Our target is the PH domain of Opy1, a pleckstrin homology domain protein from Schizosaccharomyces pombe: KVLMQGTIHWLHGNLHRWSKCWAVVRGYGMTIYNTNREYKPVKVIPIADIQDVAEINVPESSHKYFFTVITQNKPIEFRVDNEDSLILWVAALKTSID

We start from this minibinder of 76 residues: RERRSRRTIARAAAAFRQGSRELAGVRSRRGRYRVKRRYAARAAAILRQGAREQPGSAHVYRNLEDHFVWFMFNLV

Co-folded model of the target and the binder:
């Protein structure tokens, strides 16, 4: 039932703070936890709230890979360390919204 | 409706990515600022047109415009 999970970084609101998190994508949406114990979600993004997902690559010199989850409210920004991870996360989210 | 929204978002993201690519050859702060302004404005224009054509999604497009502008000047 888990389409993708792992440790990634996400940007907290408008505070410009990247935090490491454990994220899980399922058919019903995306859940962010502090750790892989999945005790208490820090954020739940229901699938109904996800309008689209967009990958945004920066110049190679940055070595950072970003994807944006576009919601009915504010977009949520995520960062991963390599292109393979980016592809997997985006594919999982696109599968859930399809 | 869902297809139209995704097309608008894809066009805006493509304009944003073009700006990121253009910056690779620009080293001066003034030049980078001009490129960032140009492509942030292009992405914003696409989203504003989407908001006019799809008023029910206007809030999504306005929030994305704010995000892309911030992204261009802070993460790129």
């Amino acid at each position: 039932k888990v389409l993708m999970q792992g440790t990634i970084h996400w940007l907290h609101g408008n505070l410009h703070r990247w935090s490491k998190c454990w994220a899980v994508v399922r058919g019903y949406g995306m859940t962010i936890y502090n750790t892989n114990r999945e005790y208490k979600p820090v954020k739940v993004i229901p699938i109904a709230d996800i309008q689209d997902v967009a990958e945004i690559n920066v110049p190679e010199s940055s070595h950072k890979y970003f994807f944006t989850v576009i919601t009915q409210n504010k977009p949520i920004e995520f960062r991963v360390d390599n292109e393979d991870s980016l592809i997997l996360w985006v594919a999982a989210l696109k599968t859930s919204i399809d | 409706r869902e297809r139209r929204s995704r097309r608008t978002i894809a066009r805006a993201a493509a304009a944003f990515r073009q700006g990121s690519r253009e910056l690779a050859g620009v080293r001066s702060r003034r030049g980078r600022y001009r490129v960032k302004r140009r492509y942030a404005a292009r992405a914003a224009a696409i989203l504003r047109q989407g908001a006019r054509e799809q008023p029910g999604s206007a809030h999504v497009y306005r929030n994305l415009e704010d995000h892309f502008v911030w992204f261009m000047f802070n993460l790129v």

Let's look at the site, which is mostly beta strand. Helix 1 of the binder lies along the target's Asp52, Glu55, Ile56 and Ile70 and reaches its Asp98. Helix 3 covers the target's loop from Gln72 to Pro75, crosses Phe66 and Glu77, and extends to Leu11, His16 and Trp18.

Every structure and every effect on binding here comes from a predictive model's assessment of the interface, with nothing measured. We compare each design with the template, meaning the best design so far.

## Design 1: R6A and L75D

We begin at opposite ends of the binder. Arg6 in helix 1 rests on target Asp52 and forms a salt bridge with Asp98, while Leu75 in helix 3 lies against target Trp18. Together, R6A and L75D are predicted to destabilize the complex severely, and no reliable binding pose emerges. Losing a charge pair could be costly, as could putting a carboxylate against an aromatic ring, but we cannot separate the two.

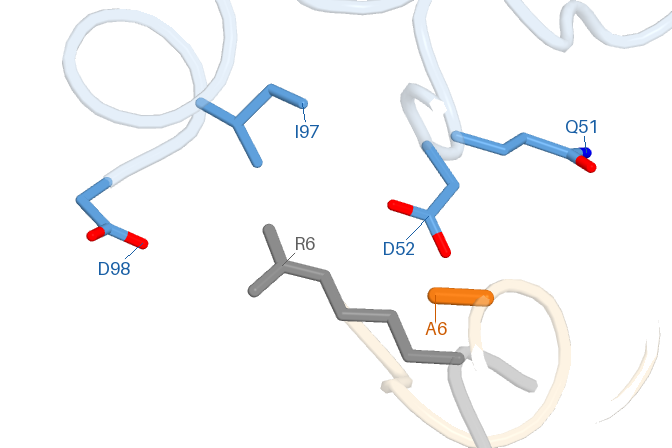
R6A, with the old side chain in gray, the new one in orange, and target Gln51, Asp52, Ile97 and Asp98 in blue. These views use one predicted model apiece and draw its polar contacts as dashes; the description keeps to bonds found in a majority of the models.

## Design 2: N63Y

The binder's Asn63, in helix 3, hydrogen bonds to the backbone of target Asn73. With N63Y, the prediction is a much less stable complex. The binder can no longer be placed with confidence. Probably the tyrosine ring is too large for a spot where a short amide reaches the target's loop.

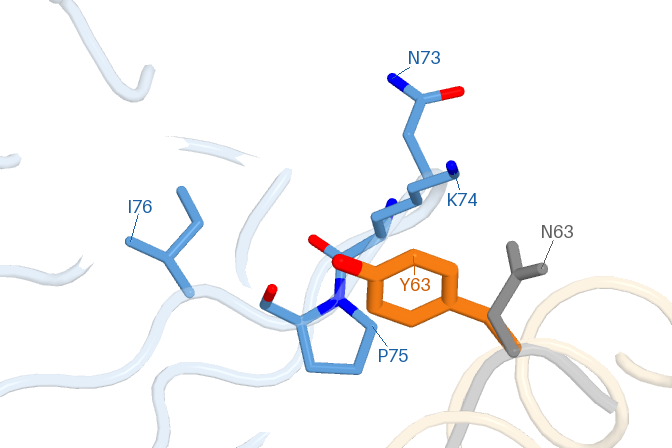
N63Y, laid onto the template's pose, beside target Asn73, Lys74 and Pro75.

## Design 3: H67F and F71Y

Further along helix 3, His67 touches target Pro75 and Glu77 and hydrogen bonds to the latter, and binder Phe71 sits against target Ile56, Phe66 and Glu77. H67F with F71Y is predicted to destabilize the complex greatly, leaving no trustworthy pose. Both positions stay aromatic, but one loses its hydrogen bonding and the other brings a hydroxyl into a largely nonpolar patch. Either might be responsible.

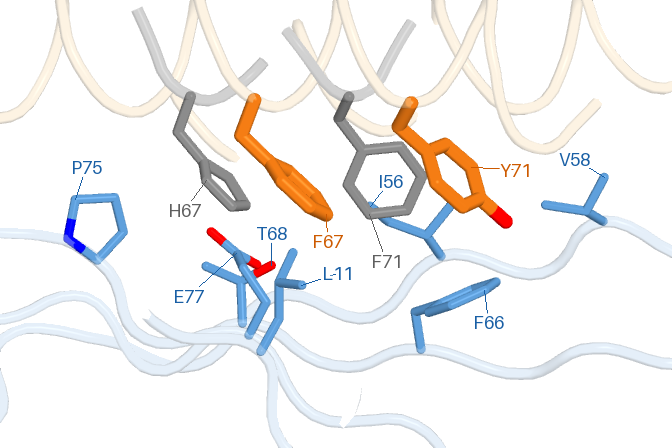
H67F and F71Y among target Ile56, Phe66, Pro75 and Glu77.

## Design 4: R4V

Now we turn to the binder's N-terminal loop, where Arg4 has no lasting contact with the target. R4V is predicted to stabilize the complex. The valine rests against target Gln51, and its backbone forms a hydrogen bond to that residue, although binder Arg6 stops touching target Asp52. A beta-branched side chain favors an extended backbone, which may help the loop lie along the target. This design becomes the template.

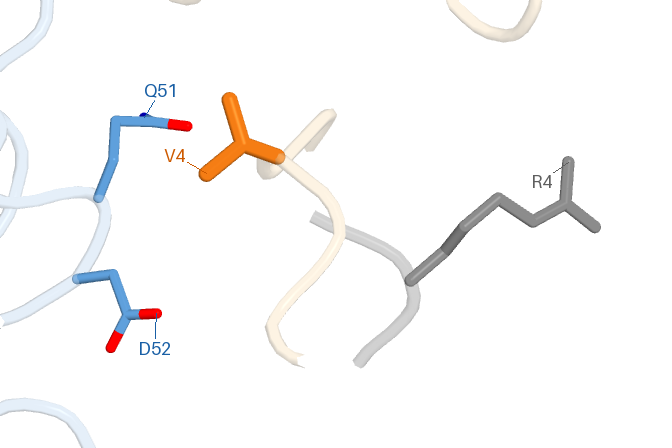
R4V near target Gln51 and Asp52, with the old binder laid onto the new pose.

## Design 5: H67M

Here H67M alone replaces the helix 3 histidine that touches target Pro75 and hydrogen bonds to Glu77. The modelled complex is strongly destabilized. Methionine still touches both residues and adds target Thr68, but the hydrogen bond is gone. Other contacts shift too, with binder Arg17 losing its bond to target Glu55. The likely lesson is that Glu77 needs a polar partner, and extra nonpolar contact does not make up for it.

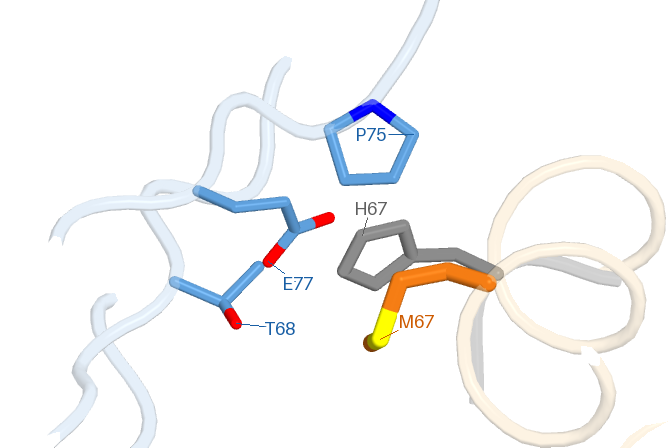
H67M with target Thr68, Pro75 and Glu77.

## Design 6: V4Q and W70L

V4Q changes the loop valine that meets target Gln51, and W70L changes the helix 3 tryptophan lying on target Leu11 and His16. The pair is predicted to destabilize the complex sharply. The pose is too uncertain for us to read contacts. Glutamine may undo what valine gained, and leucine offers less surface than tryptophan, but their shares are unknown.

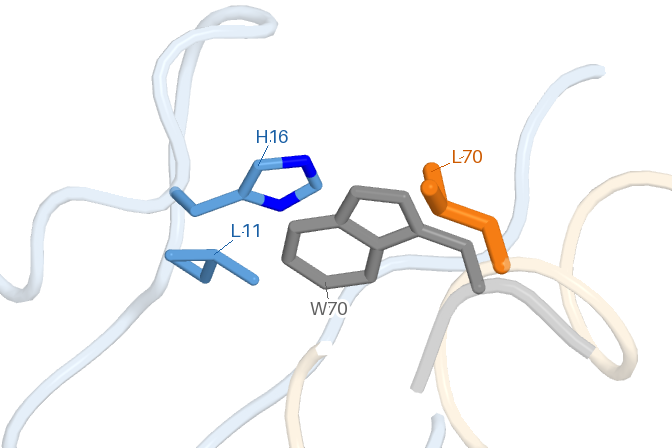
W70L beside target Leu11 and His16.

## Design 7: W70R

What about changing only that tryptophan? W70R puts a long, charged side chain where the ring meets target Leu11 and His16. Predicted stability stays about the same. The arginine leans on target Leu15 instead, and binder Phe71 takes over from Leu75 against target Trp18. So the tryptophan seems replaceable, at least by a residue that finds another contact. We keep the template.

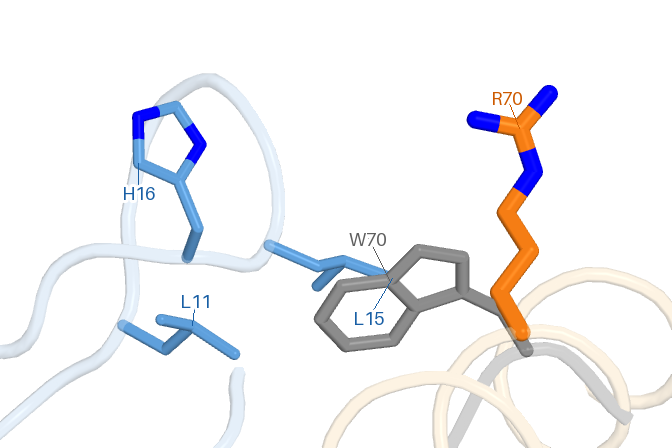
W70R with target Leu11, Leu15 and His16.

## Design 8: I9F and R17K

In helix 1, Ile9 contacts target Ile70, while binder Arg17 touches target Ile56 and hydrogen bonds to the backbone of Glu55. A large destabilization is predicted for I9F with R17K. The phenylalanine reaches target Ala54 as well as Ile70, but the lysine only grazes target Asn57. Binder Arg6 also trades its salt bridge from target Asp98 to Asp52, ending up near the like charge of target Lys94. The bulkier ring, the lost hydrogen bond or both may unsettle this helix.

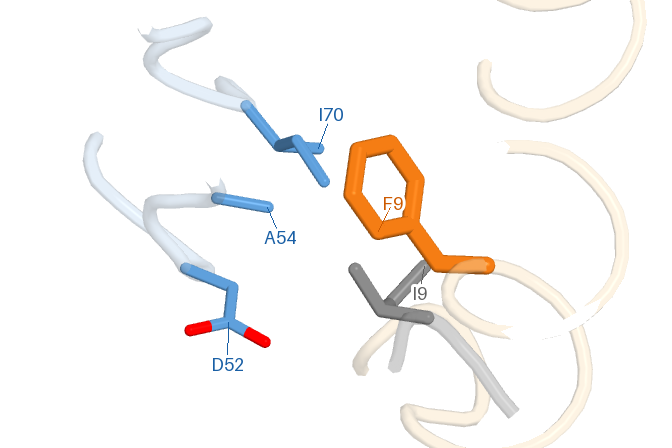
I9F against target Asp52, Ala54 and Ile70.

## Design 9: F16L

Staying in helix 1, F16L trims the phenylalanine that sits on target Ile56. This substitution is predicted to stabilize the complex. Leucine keeps that contact, and helix 3 gains others: binder Phe68 meets target Thr68, and binder Leu75 meets target Phe66. Perhaps the smaller side chain lets both helices settle more closely. The template now carries R4V and F16L.

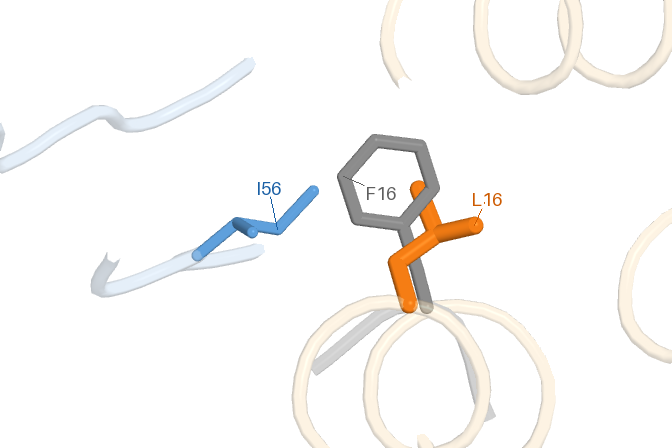
F16L next to target Ile56.

## Design 10: R3Q and R6V

The binder's Arg3, in the N-terminal loop, hydrogen bonds to the backbone of target Ile50, and its Arg6 pairs with target Asp98. R3Q and R6V together are predicted to destabilize the complex. Both interactions disappear, leaving the glutamine just brushing target Gln51 and the valine just brushing Asp52. Removing two positive charges near these aspartates plausibly hurts, though neither substitution is tested alone.

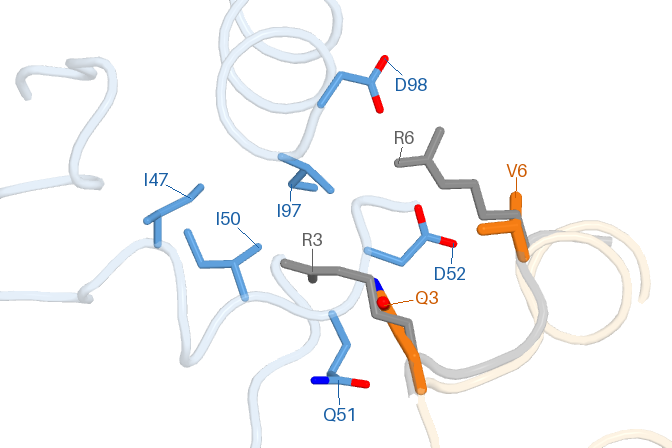
R3Q and R6V near target Ile50, Gln51, Asp52 and Asp98.

## Design 11: L23R and F68H

Leu23 in helix 1 makes only glancing contact with target Glu60, whereas Phe68 in helix 3 rests on target Ile56 and Thr68. With L23R and F68H, the computed complex is far less stable, and no dependable pose remains. We might suspect the polar histidine on a hydrophobic surface, but the arginine cannot be ruled out.

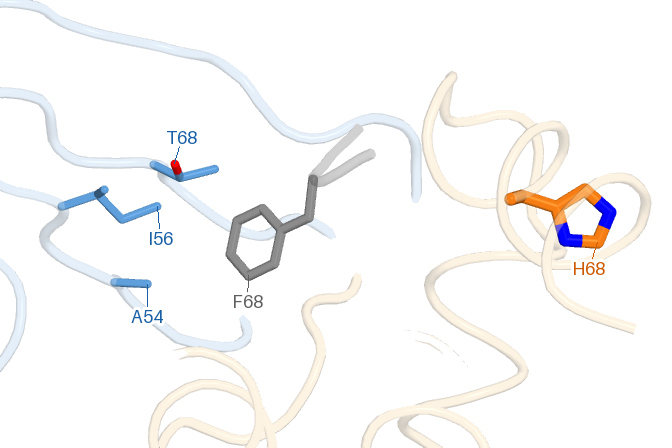
F68H, laid onto the template's pose, with target Ala54, Ile56 and Thr68.

## Design 12: H59N

The binder's His59, in helix 3, hydrogen bonds to the backbone of target Gln72. H59N leaves predicted stability essentially unchanged. Asparagine makes the same bond, which suggests that an amide serves as well as an imidazole here. The template keeps its histidine.

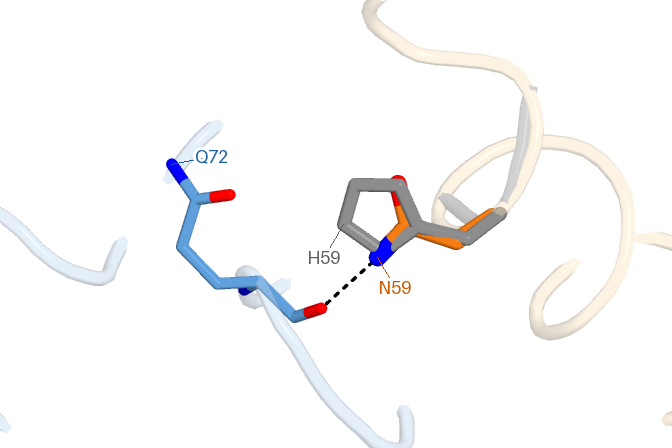
H59N beside target Gln72.

## Design 13: A13I and N63H

Ala13 in helix 1 lightly touches target Ala54, Glu55 and Ile56, and binder Asn63 bonds to the backbone of target Asn73. Combining A13I and N63H is predicted to destabilize the complex. Isoleucine now presses on target Ile56, which binder Leu16 no longer reaches. Histidine lies against target Asn73 and Lys74 without the hydrogen bond, and the binder's N-terminal loop loses some contacts. Crowding around Ile56 and the missing bond are both plausible causes.

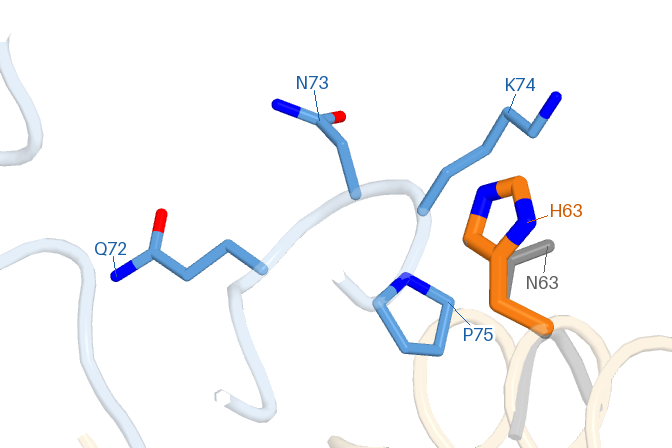
N63H along target Gln72, Asn73, Lys74 and Pro75.

## Design 14: I9K

In the current template, Ile9 of helix 1 sits against target Asp52 and Ile70. I9K is predicted to destabilize the complex drastically, and the binder finds no convincing placement. You might expect lysine to pair with the aspartate, but the cost of burying a charge against Ile70 probably outweighs that attraction.

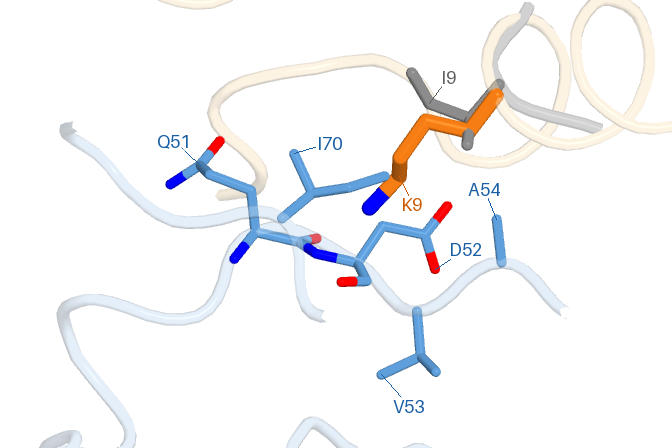
I9K, laid onto the template's pose, near target Asp52, Ala54 and Ile70.

## Design 15: R6K

R6K exchanges one positive residue for another at the helix 1 salt bridge to target Asp98. The complex is predicted to be about as stable as before. Lysine preserves the bridge, so charge seems to matter more here than the shape of arginine. The template stays as it is.

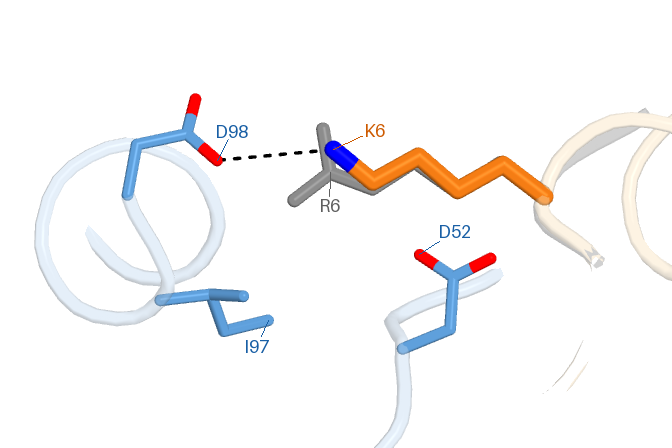
R6K with target Asp52, Ile97 and Asp98.

## Design 16: R17N and S57L

R17N shortens the helix 1 residue that touches target Ile56 and bonds to the backbone of Glu55. S57L replaces a binder loop serine with no persistent target contact. The two are predicted to stabilize the complex. Asparagine keeps both of the arginine's contacts and adds a hydrogen bond to the backbone of target Asn57, while the leucine only skims target Gln51. Among other gains, Arg32 in binder helix 2 forms a salt bridge with target Glu60. An amide can both donate and accept hydrogen bonds, which may suit this exposed backbone, but we cannot credit it alone. Both substitutions enter the template.

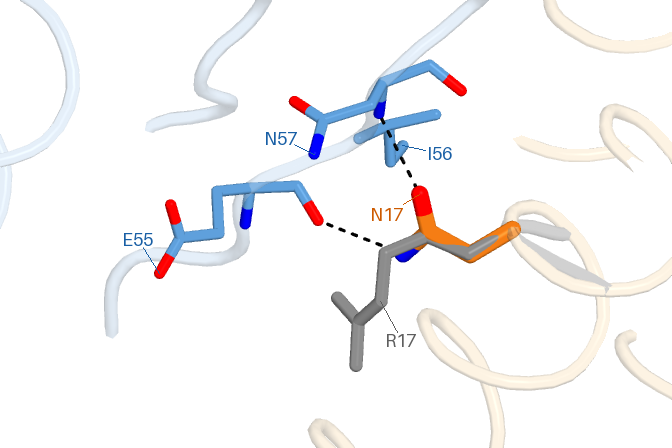
R17N along target Glu55, Ile56 and Asn57.

## Design 17: S20N

One turn along helix 1, Ser20 also hydrogen bonds to the backbone of target Asn57. S20N makes no clear difference to predicted stability. Asparagine retains the bond and lies against target Asn57 and Val58, but binder Asn17 and Leu75 lose touch with target Ile56 and Phe66, respectively. The gains and losses may cancel, and we keep serine.

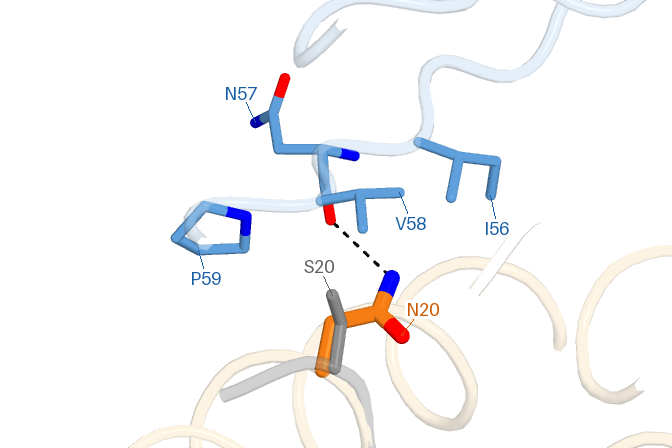
S20N near target Ile56, Asn57, Val58 and Pro59.

## Design 18: H67N and W70N

Back in helix 3, His67 engages target Pro75 and Glu77, and binder Trp70 covers target Leu11 and His16. H67N with W70N is predicted to destabilize the complex. The new Asn67 still touches target Pro75 and hydrogen bonds to Glu77, but binder Asn70 finds no steady partner, and the salt bridge to target Glu60 is lost. Smaller side chains at either position may simply cover too little of the target.

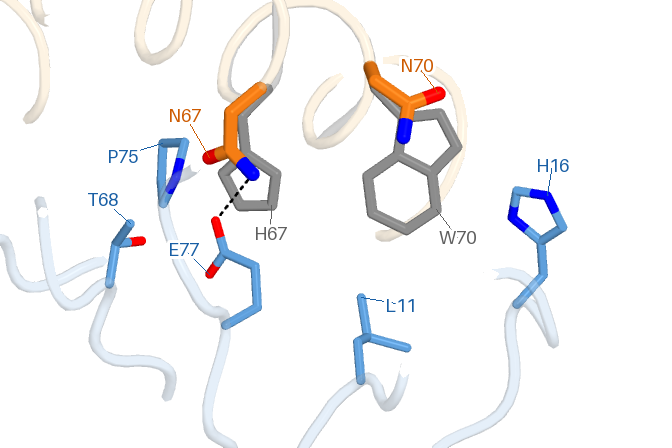
H67N and W70N with target Leu11, His16, Pro75 and Glu77.

## The overall picture

The best of the series is design 16, which carries R4V, F16L, R17N and S57L and is predicted to form a far more stable complex than the start, with a confidently modelled interface.

Here is its sequence: RERVSRRTIARAAAALNQGSRELAGVRSRRGRYRVKRRYAARAAAILRQGAREQPGLAHVYRNLEDHFVWFMFNLV

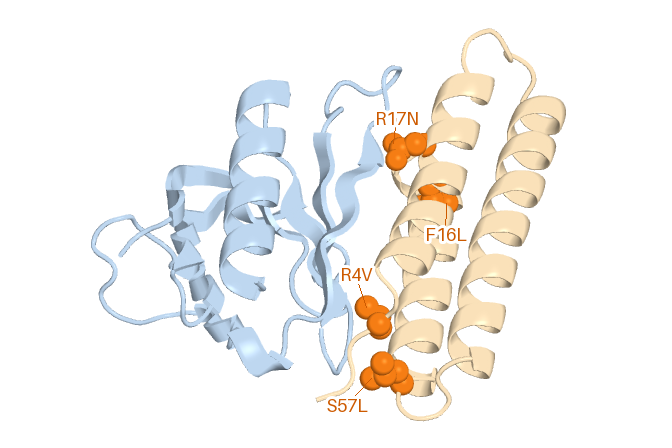
The whole final complex, with the target in pale blue, the binder in pale orange and the side chains that differ from the start as orange spheres.

So what does this target want? The predictions favor a nonpolar center, with binder Ile9, Leu16, Leu64, Phe68, Phe71 and Leu75 covering the target's Trp18, Ile56, Phe66, Ile70 and Pro75. Bigger is not always better, since leucine is preferred to phenylalanine at binder position 16.

Around that center, they favor compact polar side chains at binder positions 17, 20 and 63 that hydrogen bond to the target's backbone. They also favor histidine at 67 for target Glu77, a positive charge at 6 for target Asp98, and valine at 4 against target Gln51. There is some freedom, as the binder tolerates asparagine at 20 or 59 and arginine at 70.

The clearest things to avoid in the binder, by these predictions, are a charged lysine at 9, a bulky ring at 63, and a side chain at 67 that gives up the hydrogen bond to the target's glutamate.